Interviewer: The target is the endonuclease RuvC from Candidatus Magasanikbacteria: MIILGFDPGYHRVGWGVASGGTQKIVADAWGCIETDPTQDLPERLLHIYHDAQKILKKHRPAIVVIEKLYFAQSVTTALKVAEARGVLLLATAEFKIPVYEISPAQVKQQLTGFGAAKKFQMQEMVKIIFKMNEIPRPDDAADALALAYCGFIKIGAHYRP

The starting 72-residue minibinder is: DYSKERQANMGKLWELIDLYRKKGKGDPDLSKRIKKQYNKIVKRLKKLIKENGDEVFQNFDFEARYKYFFEQ

Co-folded model of the target and the binder:
């Protein structure tokens, strides 16, 4: 089974593709969609949409996992993240792929056992879970792989590293 | 409640990992005490998880975490 995580952001969108089953999970690919900050918002959203389409077409995930929007941010930042998030949801819907939404606290709890986990704790657990030699970079890609892992938990897959 | 107790004990494991990285590596006596306390809490956690039938944490690999953080 293939699961894709999207970590929507104002400047960058993290993405991570994982495959596996009940016994094993592997990080297949990861990266970021980076938009040009000198471009107007519609052009940046178009860039996100086209790259999301390419990623979805290439990897054909069975489920897309995306983080729920959370009100801990400023209103201006939250609105821009929501716009990018909407574009990712649209692209995913075009491929008729189901979406699983998860809160930031649930991601932290599922990876580390601790809902107030710090950045380095999340990154170390991504490395351990996916049996990687190095923490994936950039940070947004590691976060997206964490979301993909949570997708495997959602479908009830029981696996060990 | 189960969720609060599980999270509190997981938090303690992370505190012990942090203490080991900051101070324990250079201090054999502190290192031994950290590892002993870590394993004591892991025993408690495994029992708590099993007794409550927590499918999310049933397969949490505490041994891989121990090796990763303490046996590098």
């Amino acid at each position: 089974m293939i699961i894709l995580g999207f970590d929507p952001g104002y400047h960058r969108v993290g993405w991570g593709v994982a495959s596996g089953g009940t016994q094993k999970i592997v990080a297949d690919a990861w990266g970021c969609i980076e938009t040009d900050p000198t471009q107007d918002l519609p052009e940046r959203l178009l860039h996100i949409y086209h790259d999301a389409q390419k990623i979805l077409k290439k990897h054909r995930p069975a489920i897309v996992v995306i983080e729920k929007l959370y009100f801990a941010q400023s209103v201006t930042t939250a609105l821009k993240v929501a716009e990018a998030r909407g574009v990712l949801l649209l692209a995913t819907a075009e491929f008729k792929i189901p979406v699983y939404e998860i809160s930031p606290a649930q991601v932290k709890q599922q990876l580390t056992g601790f809902g107030a986990a710090k950045k380095f704790q999340m990154q170390e657990m991504v490395k351990i879970i996916f049996k990687m030699n190095e923490i994936p970079r950039p940070d947004d890609a590691a976060d997206a792989l964490a979301l993909a892992y949570c997708g495997f938990i959602k479908i009830g897959a029981h696996y060990r590293p | 409640d189960y969720s609060k107790e599980r999270q509190a004990n997981m938090g303690k494991l992370w505190e012990l990992i942090d203490l080991y990285r900051k101070k324990g590596k250079g201090d054999p006596d502190l290192s031994k005490r950290i590892k002993k306390q870590y394993n004591k809490i892991v025993k408690r956690l495994k029992k708590l998880i099993k007794e409550n039938g927590d499918e999310v944490f049933q397969n949490f690999d505490f041994e891989a975490r121990y090796k990763y953080f303490f046996e590098q």

Where do they meet?

Designer: Binder helix 1 lies against the target's Thr112 to Gly115 stretch, helix 3 against its Glu124, Met125 and Ile128, and a binder loop reaches its Gln109 and Ile153. Every structure and effect here comes from a model's assessment of the interface, not from measurement. Each round swaps binder residues in the parent, the best design so far.

Interviewer: Which binds more tightly, the parent or p.Arg6Met with p.Arg65Ala?

Designer: The parent, as predicted. Arg6 grazes target Gln109 and Gly113, and Arg65 rests on target Met125. The variant has no reliable placement, and neither swap can be blamed alone.

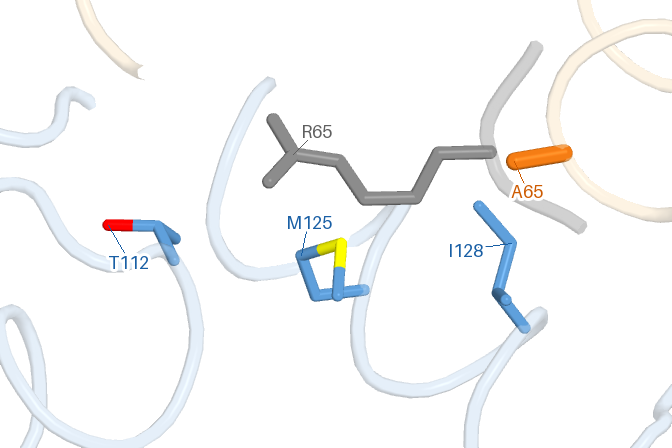
The p.Arg65Ala swap near Thr112, Met125 and Ile128, with the old side chain gray, the new orange and target residues blue. Only one of the repeated predictions is pictured each time, with dashes for its possible hydrogen bonds; only those that persist from model to model count as bonds in the text.

Interviewer: Does p.Phe69Tyr make the binder less sticky?

Designer: No, it is predicted to be stickier, and becomes the parent. The ring still lies against target Glu124 and Ile128, while the added hydroxyl hydrogen-bonds to Glu124, a likely source of the gain. Binder Arg21 also leaves target Phe120 for a salt bridge with Glu124.

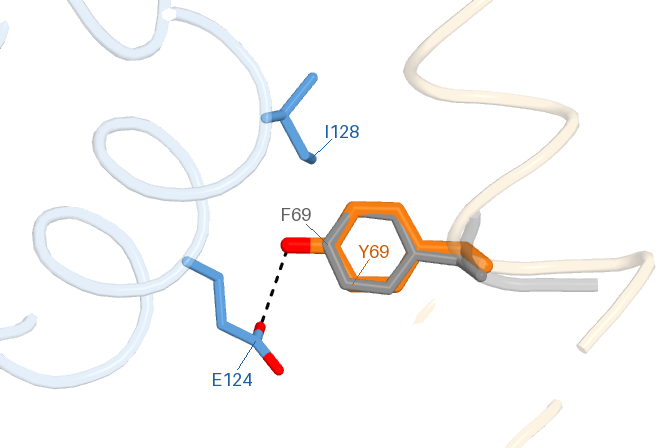
The p.Phe69Tyr swap beside target Glu124 and Ile128.

Interviewer: What does p.Arg21Lys do to affinity?

Designer: It leaves predicted affinity about unchanged, so Arg21 stays. Both side chains form the salt bridge with target Glu124, suggesting either positive charge serves.

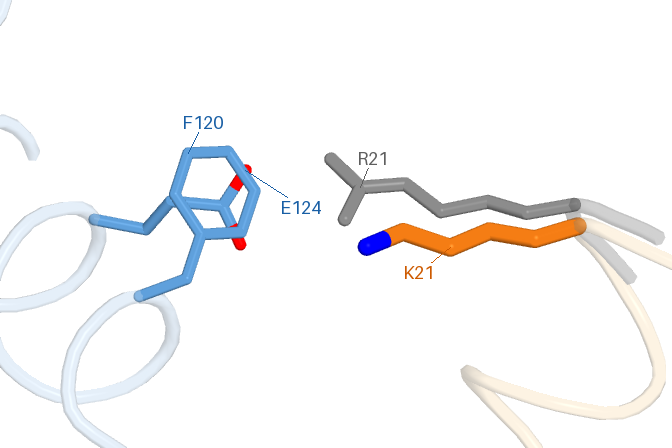
The p.Arg21Lys swap near target Phe120 and Glu124.

Interviewer: Is p.Phe57His a poorer binder?

Designer: No, a better one in the model, and it is kept. In the binder loop, phenylalanine leans on target Gln109 and Gly113, whereas histidine hydrogen-bonds to the Gln109 backbone, which seems to suit a polar ring. Binder Arg6 also gains a bond to Gln109.

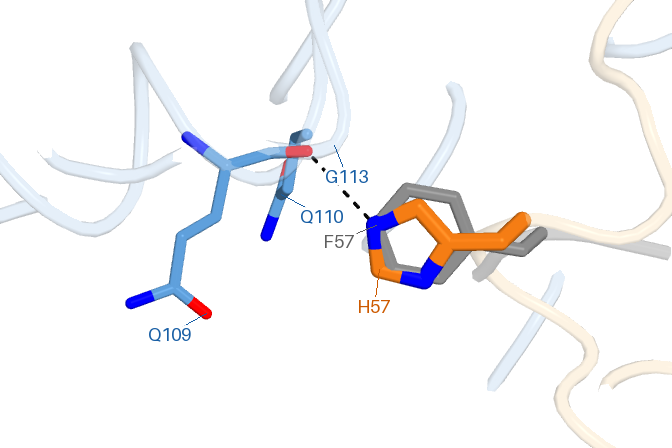
The p.Phe57His swap near target Gln109, Gln110 and Gly113.

Interviewer: Does p.Lys67Arg improve the fit?

Designer: No, predicted binding is about the same, and the parent stands. Neither side chain at this helix 3 position keeps contact with the target.

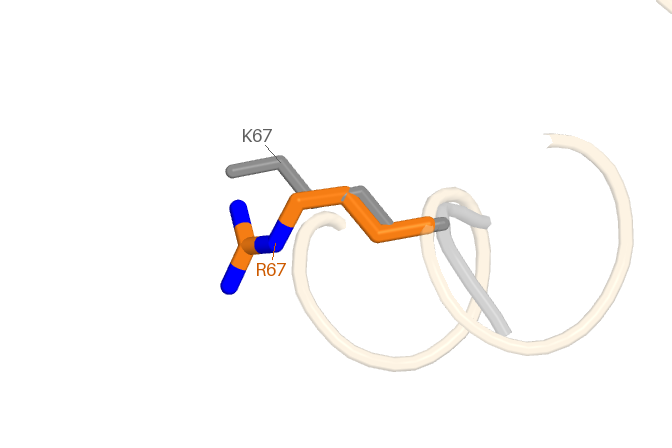
The p.Lys67Arg swap, with no target residue near enough to draw.

Interviewer: Which way does p.Tyr68Met shift affinity?

Designer: Sharply downward, the model predicts. Tyr68 hydrogen-bonds to target Glu124 and lies against Lys127 and Ile128. Methionine has neither ring nor hydroxyl, which may be why no dependable pose emerges.

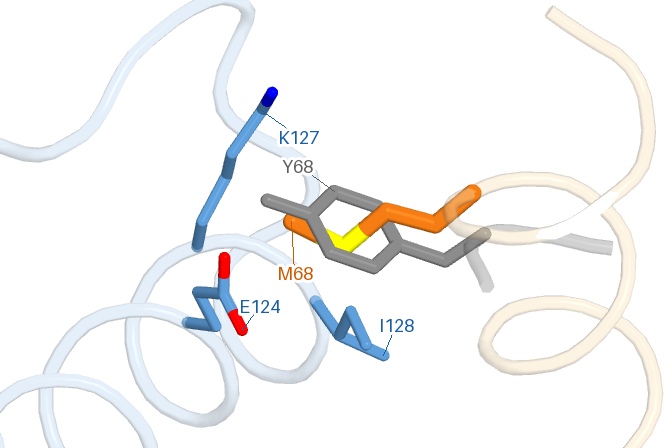
The p.Tyr68Met swap near target Glu124, Lys127 and Ile128.

Interviewer: Which holds tighter, p.Arg6Lys or the parent?

Designer: The parent is expected to. Arginine hydrogen-bonds to target Gln109, which the shorter lysine only brushes, and binder Gln7 loses its bond to the target's Gly115 backbone. Charge alone appears insufficient here.

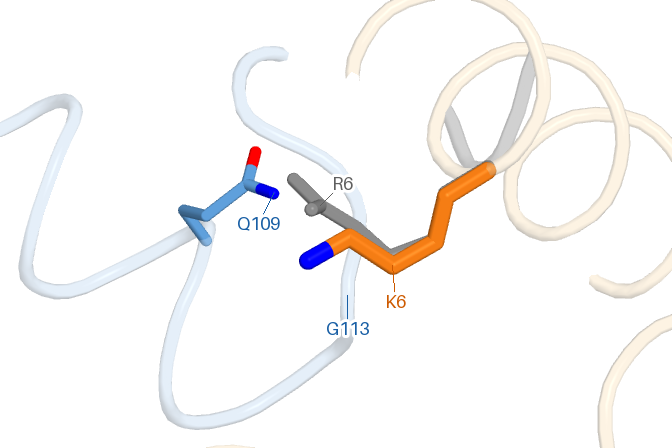
The p.Arg6Lys swap near target Gln109 and Gly113.

Interviewer: Is the binder less sticky with p.Val56Pro?

Designer: Yes, less sticky in the prediction. Valine nestles against target Gln110 and Ile153, while proline just skims target Thr22. The binder shifts, and new contacts replace the hydrogen bonds from its Arg6, Gln7 and His57. Proline's rigid backbone may reshape the loop.

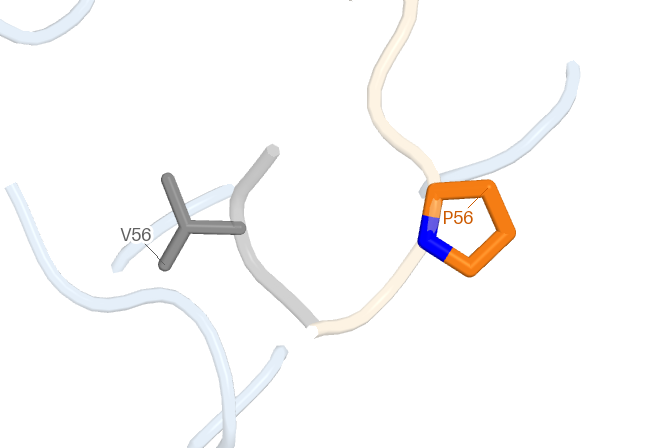
The p.Val56Pro swap, with the old binder laid onto the new pose and no target residue near enough to draw.

Interviewer: What do p.Ser31Ala and p.Arg65Met together do to affinity?

Designer: They raise predicted affinity, and both carry forward. Position 31, in helix 2, has no lasting target contact either way. Met65 gives up arginine's bonds to the target's Leu111 and Thr112 backbone but stays on target Met125, now joined by binder Phe60. Hydrophobic packing may suit that patch, or alanine may steady the helix; the round cannot separate them.

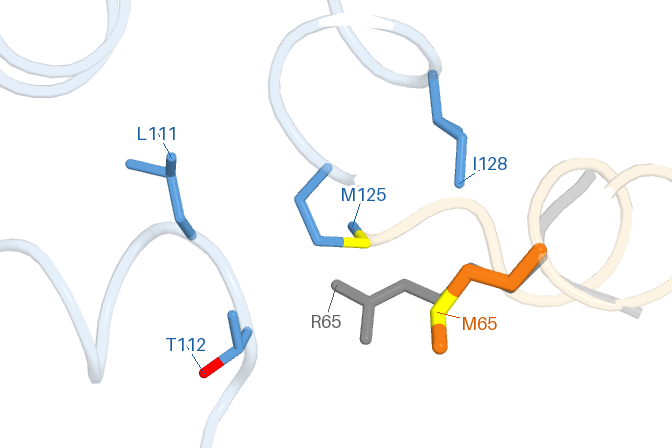
The p.Arg65Met swap near target Leu111, Thr112, Met125 and Ile128.

Interviewer: Do p.Gln7Asp and p.Glu55Ser make a poorer binder?

Designer: Yes, a poorer one by prediction. Asp7 bonds to target Gln109 instead of the Gly115 backbone, and Ser55 loses glutamate's faint touch on target Ala157. Binder His57 also loses its hydrogen bond. Either swap could be responsible.

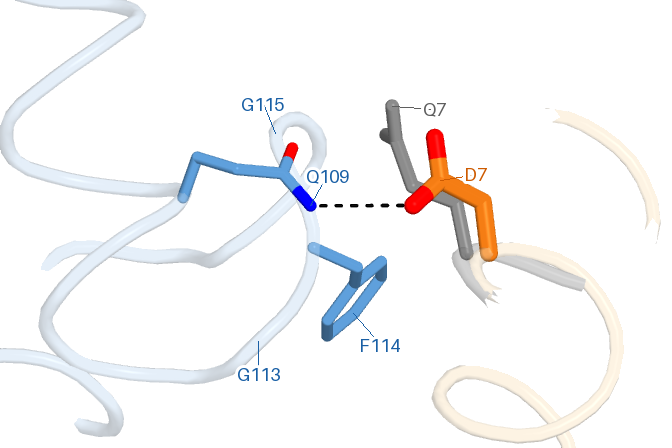
The p.Gln7Asp swap near target Gln109, Gly113, Phe114 and Gly115.

Interviewer: Does p.Gln7Glu improve complementarity?

Designer: No, modelled binding worsens. Glutamate keeps the bond to target Gly115 and adds contact with Phe114, but binder Phe60 and Tyr69 lose packing on target Leu111 and Ile128, respectively. With the aspartate result, this suggests a negative charge is unwelcome here.

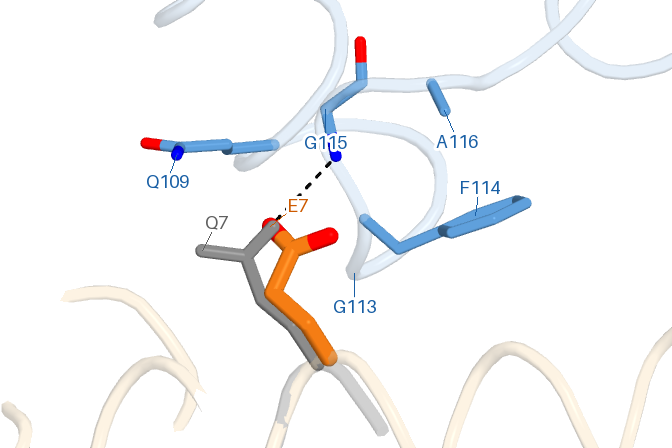
The p.Gln7Glu swap near target Gln109 and Gly113 to Ala116.

Interviewer: Where does affinity go with p.Phe60Leu and p.Ala64Ile?

Designer: Steeply down, in the prediction. Phe60 covers target Leu111, Thr112 and Met125, but Leu60 holds no steady contact. Ile64 grazes target Ile128, as alanine does, plus Tyr149. The binder moves, costing Val56 and His57 their contacts. Extra bulk at 64 might be the cause, but it isn't tested alone.

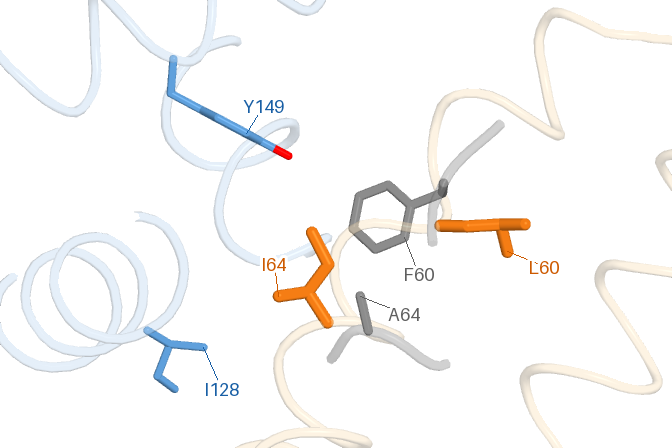
The p.Phe60Leu and p.Ala64Ile swaps near target Ile128 and Tyr149, with the old binder laid onto the new pose.

Interviewer: Which binds more tightly, the parent or p.Met10Ala with p.Phe60Leu?

Designer: The variant is predicted to, and becomes the parent. Ala10 still meets target Gly113, and Leu60 touches only Thr112. Binder Arg6 and Gln7 gain contacts with target Gln109, and binder Asn59 with Ile153. Smaller side chains may let the surfaces settle together, though this round credits neither individually.

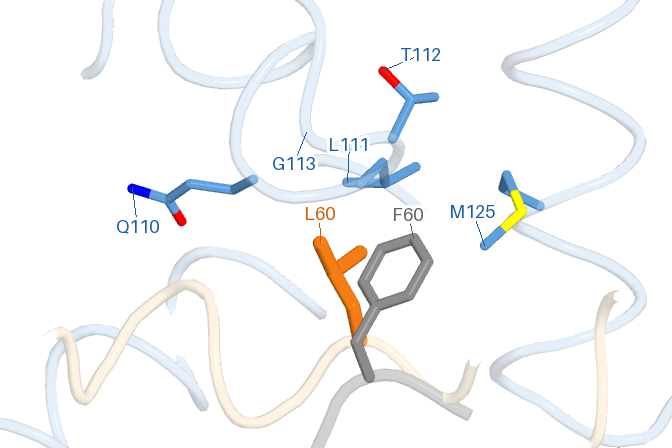
The p.Phe60Leu swap near target Gln110 to Gly113 and Met125.

Interviewer: Does p.Asp61Leu reduce stickiness?

Designer: No, it is computed to be about equally sticky, so Asp61 stays. Aspartate has no stable contact, while leucine reaches target Leu111, Met125, Ile129 and Tyr149. However, the binder shifts and its Arg6 and Val56 lose contacts, plausibly cancelling the gain.

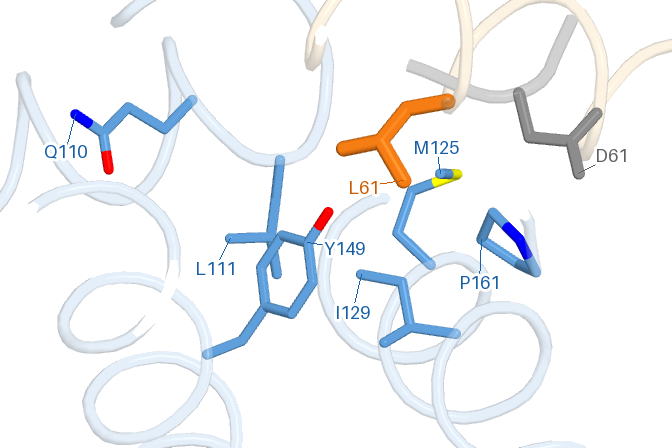
The p.Asp61Leu swap near target Leu111, Met125, Ile129 and Tyr149.

Interviewer: What do p.Gln7Asn and p.His57Tyr do to affinity?

Designer: They greatly lower predicted affinity. Gln7 and His57 bond to the target backbone at Gly115 and Gln109, respectively, and the variant cannot be placed with confidence. Asparagine may be too short, tyrosine too large, or both.

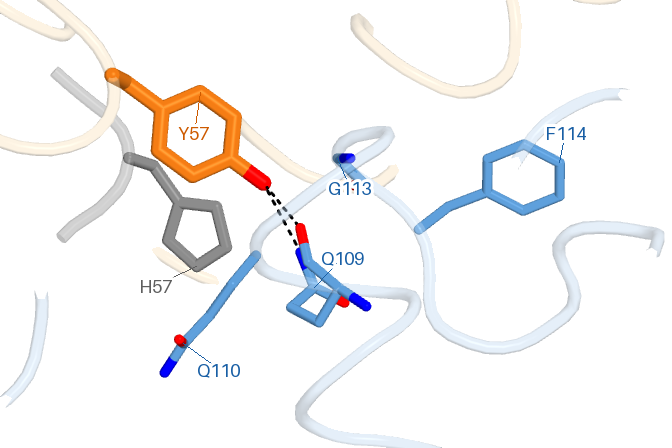
The p.His57Tyr swap near target Gln109, Gln110, Gly113 and Phe114.

Interviewer: Is p.Leu60Phe a poorer binder?

Designer: Yes, far poorer in the model. Phenylalanine regains target Leu111 and Met125 alongside Thr112, while binder Asn59 loses target Ile153. The contacts don't explain so large a drop, but this isolates leucine as the preferred residue when Ala10 is present.

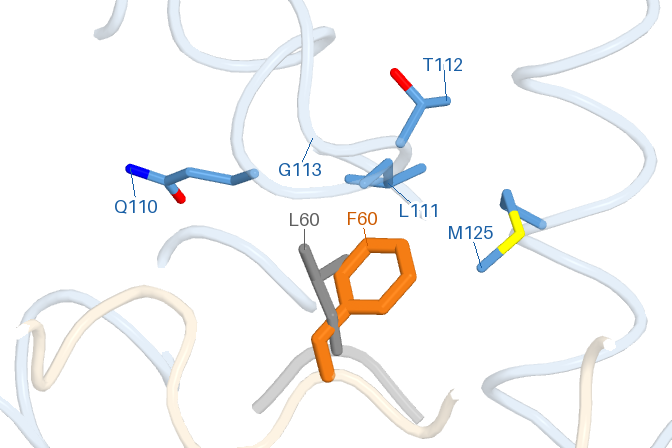
The p.Leu60Phe swap near target Gln110 to Gly113 and Met125.

Interviewer: Do p.Ala10Glu and p.Glu55Phe improve the fit?

Designer: No, predicted binding is much worse, with no trustworthy pose. In the parent, Ala10 sits against target Gly113 and Glu55 against target Arg160. Crowding a charge against the glycine could be costly, but so could losing the acid beside the arginine.

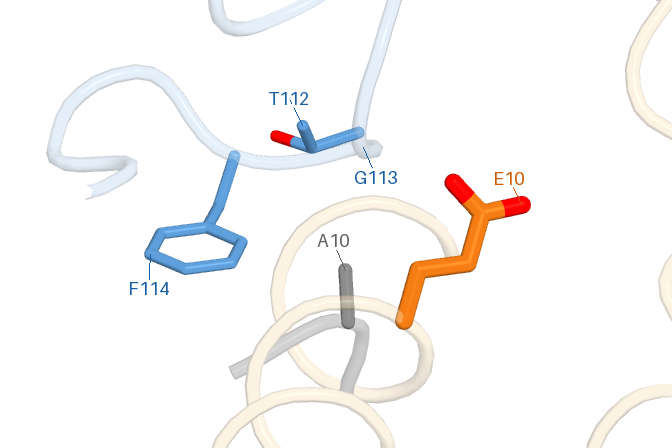
The p.Ala10Glu swap near target Thr112, Gly113 and Phe114.

Interviewer: Which way does p.Trp14Phe move affinity?

Designer: Upward, by prediction, and it is kept. Phenylalanine loses tryptophan's bond to the target's Thr112 backbone but retains packing on Thr112, Phe114, Gln121 and Met125. Binder Ala10 gains contact with target Phe114, and binder Tyr68 regains its bond to Glu124. The smaller ring probably seats better.

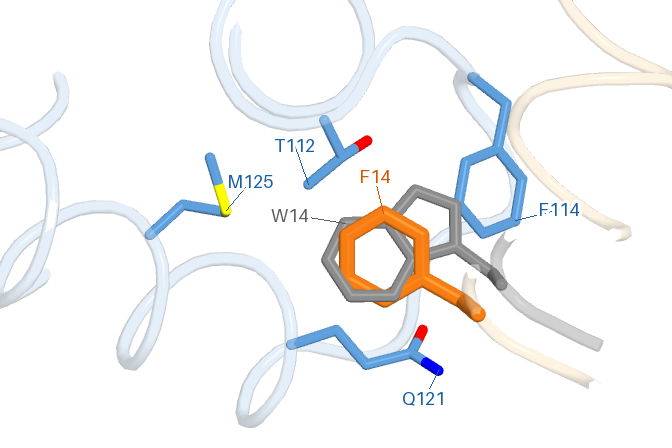
The p.Trp14Phe swap near target Thr112, Phe114, Gln121 and Met125.

Interviewer: Which design is best overall?

Designer: That one, with a confidently modelled interface and far better predicted binding than the start. It carries p.Met10Ala, p.Trp14Phe, p.Ser31Ala, p.Phe57His, p.Phe60Leu, p.Arg65Met and p.Phe69Tyr: DYSKERQANAGKLFELIDLYRKKGKGDPDLAKRIKKQYNKIVKRLKKLIKENGDEVHQNLDFEAMYKYYFEQ

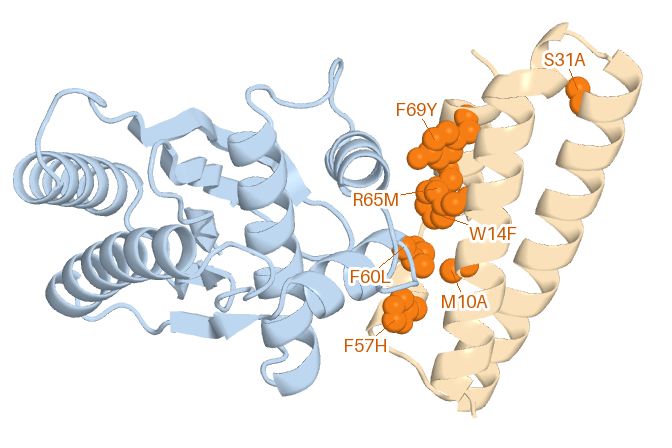
The final complex, with the target pale blue, the binder pale orange and side chains changed from the start as orange spheres.

Interviewer: What does this target want from a binder?

Designer: The predictions favor tyrosines at binder positions 68 and 69 and a positive charge at 21, all engaging target Glu124. Along the target's Gln109 to Gly115 stretch, they favor hydrogen bonds from Arg6, neutral Gln7 and His57. Packing comes from Phe14 and Met65 on target Met125, and Val56 on target Ile153, with small Ala10 paired with Leu60. They disfavor acids at 7, lysine at 6, proline at 56, methionine at 68, and phenylalanine at 60 once Ala10 is in place. More contacts alone do not ensure better predicted binding.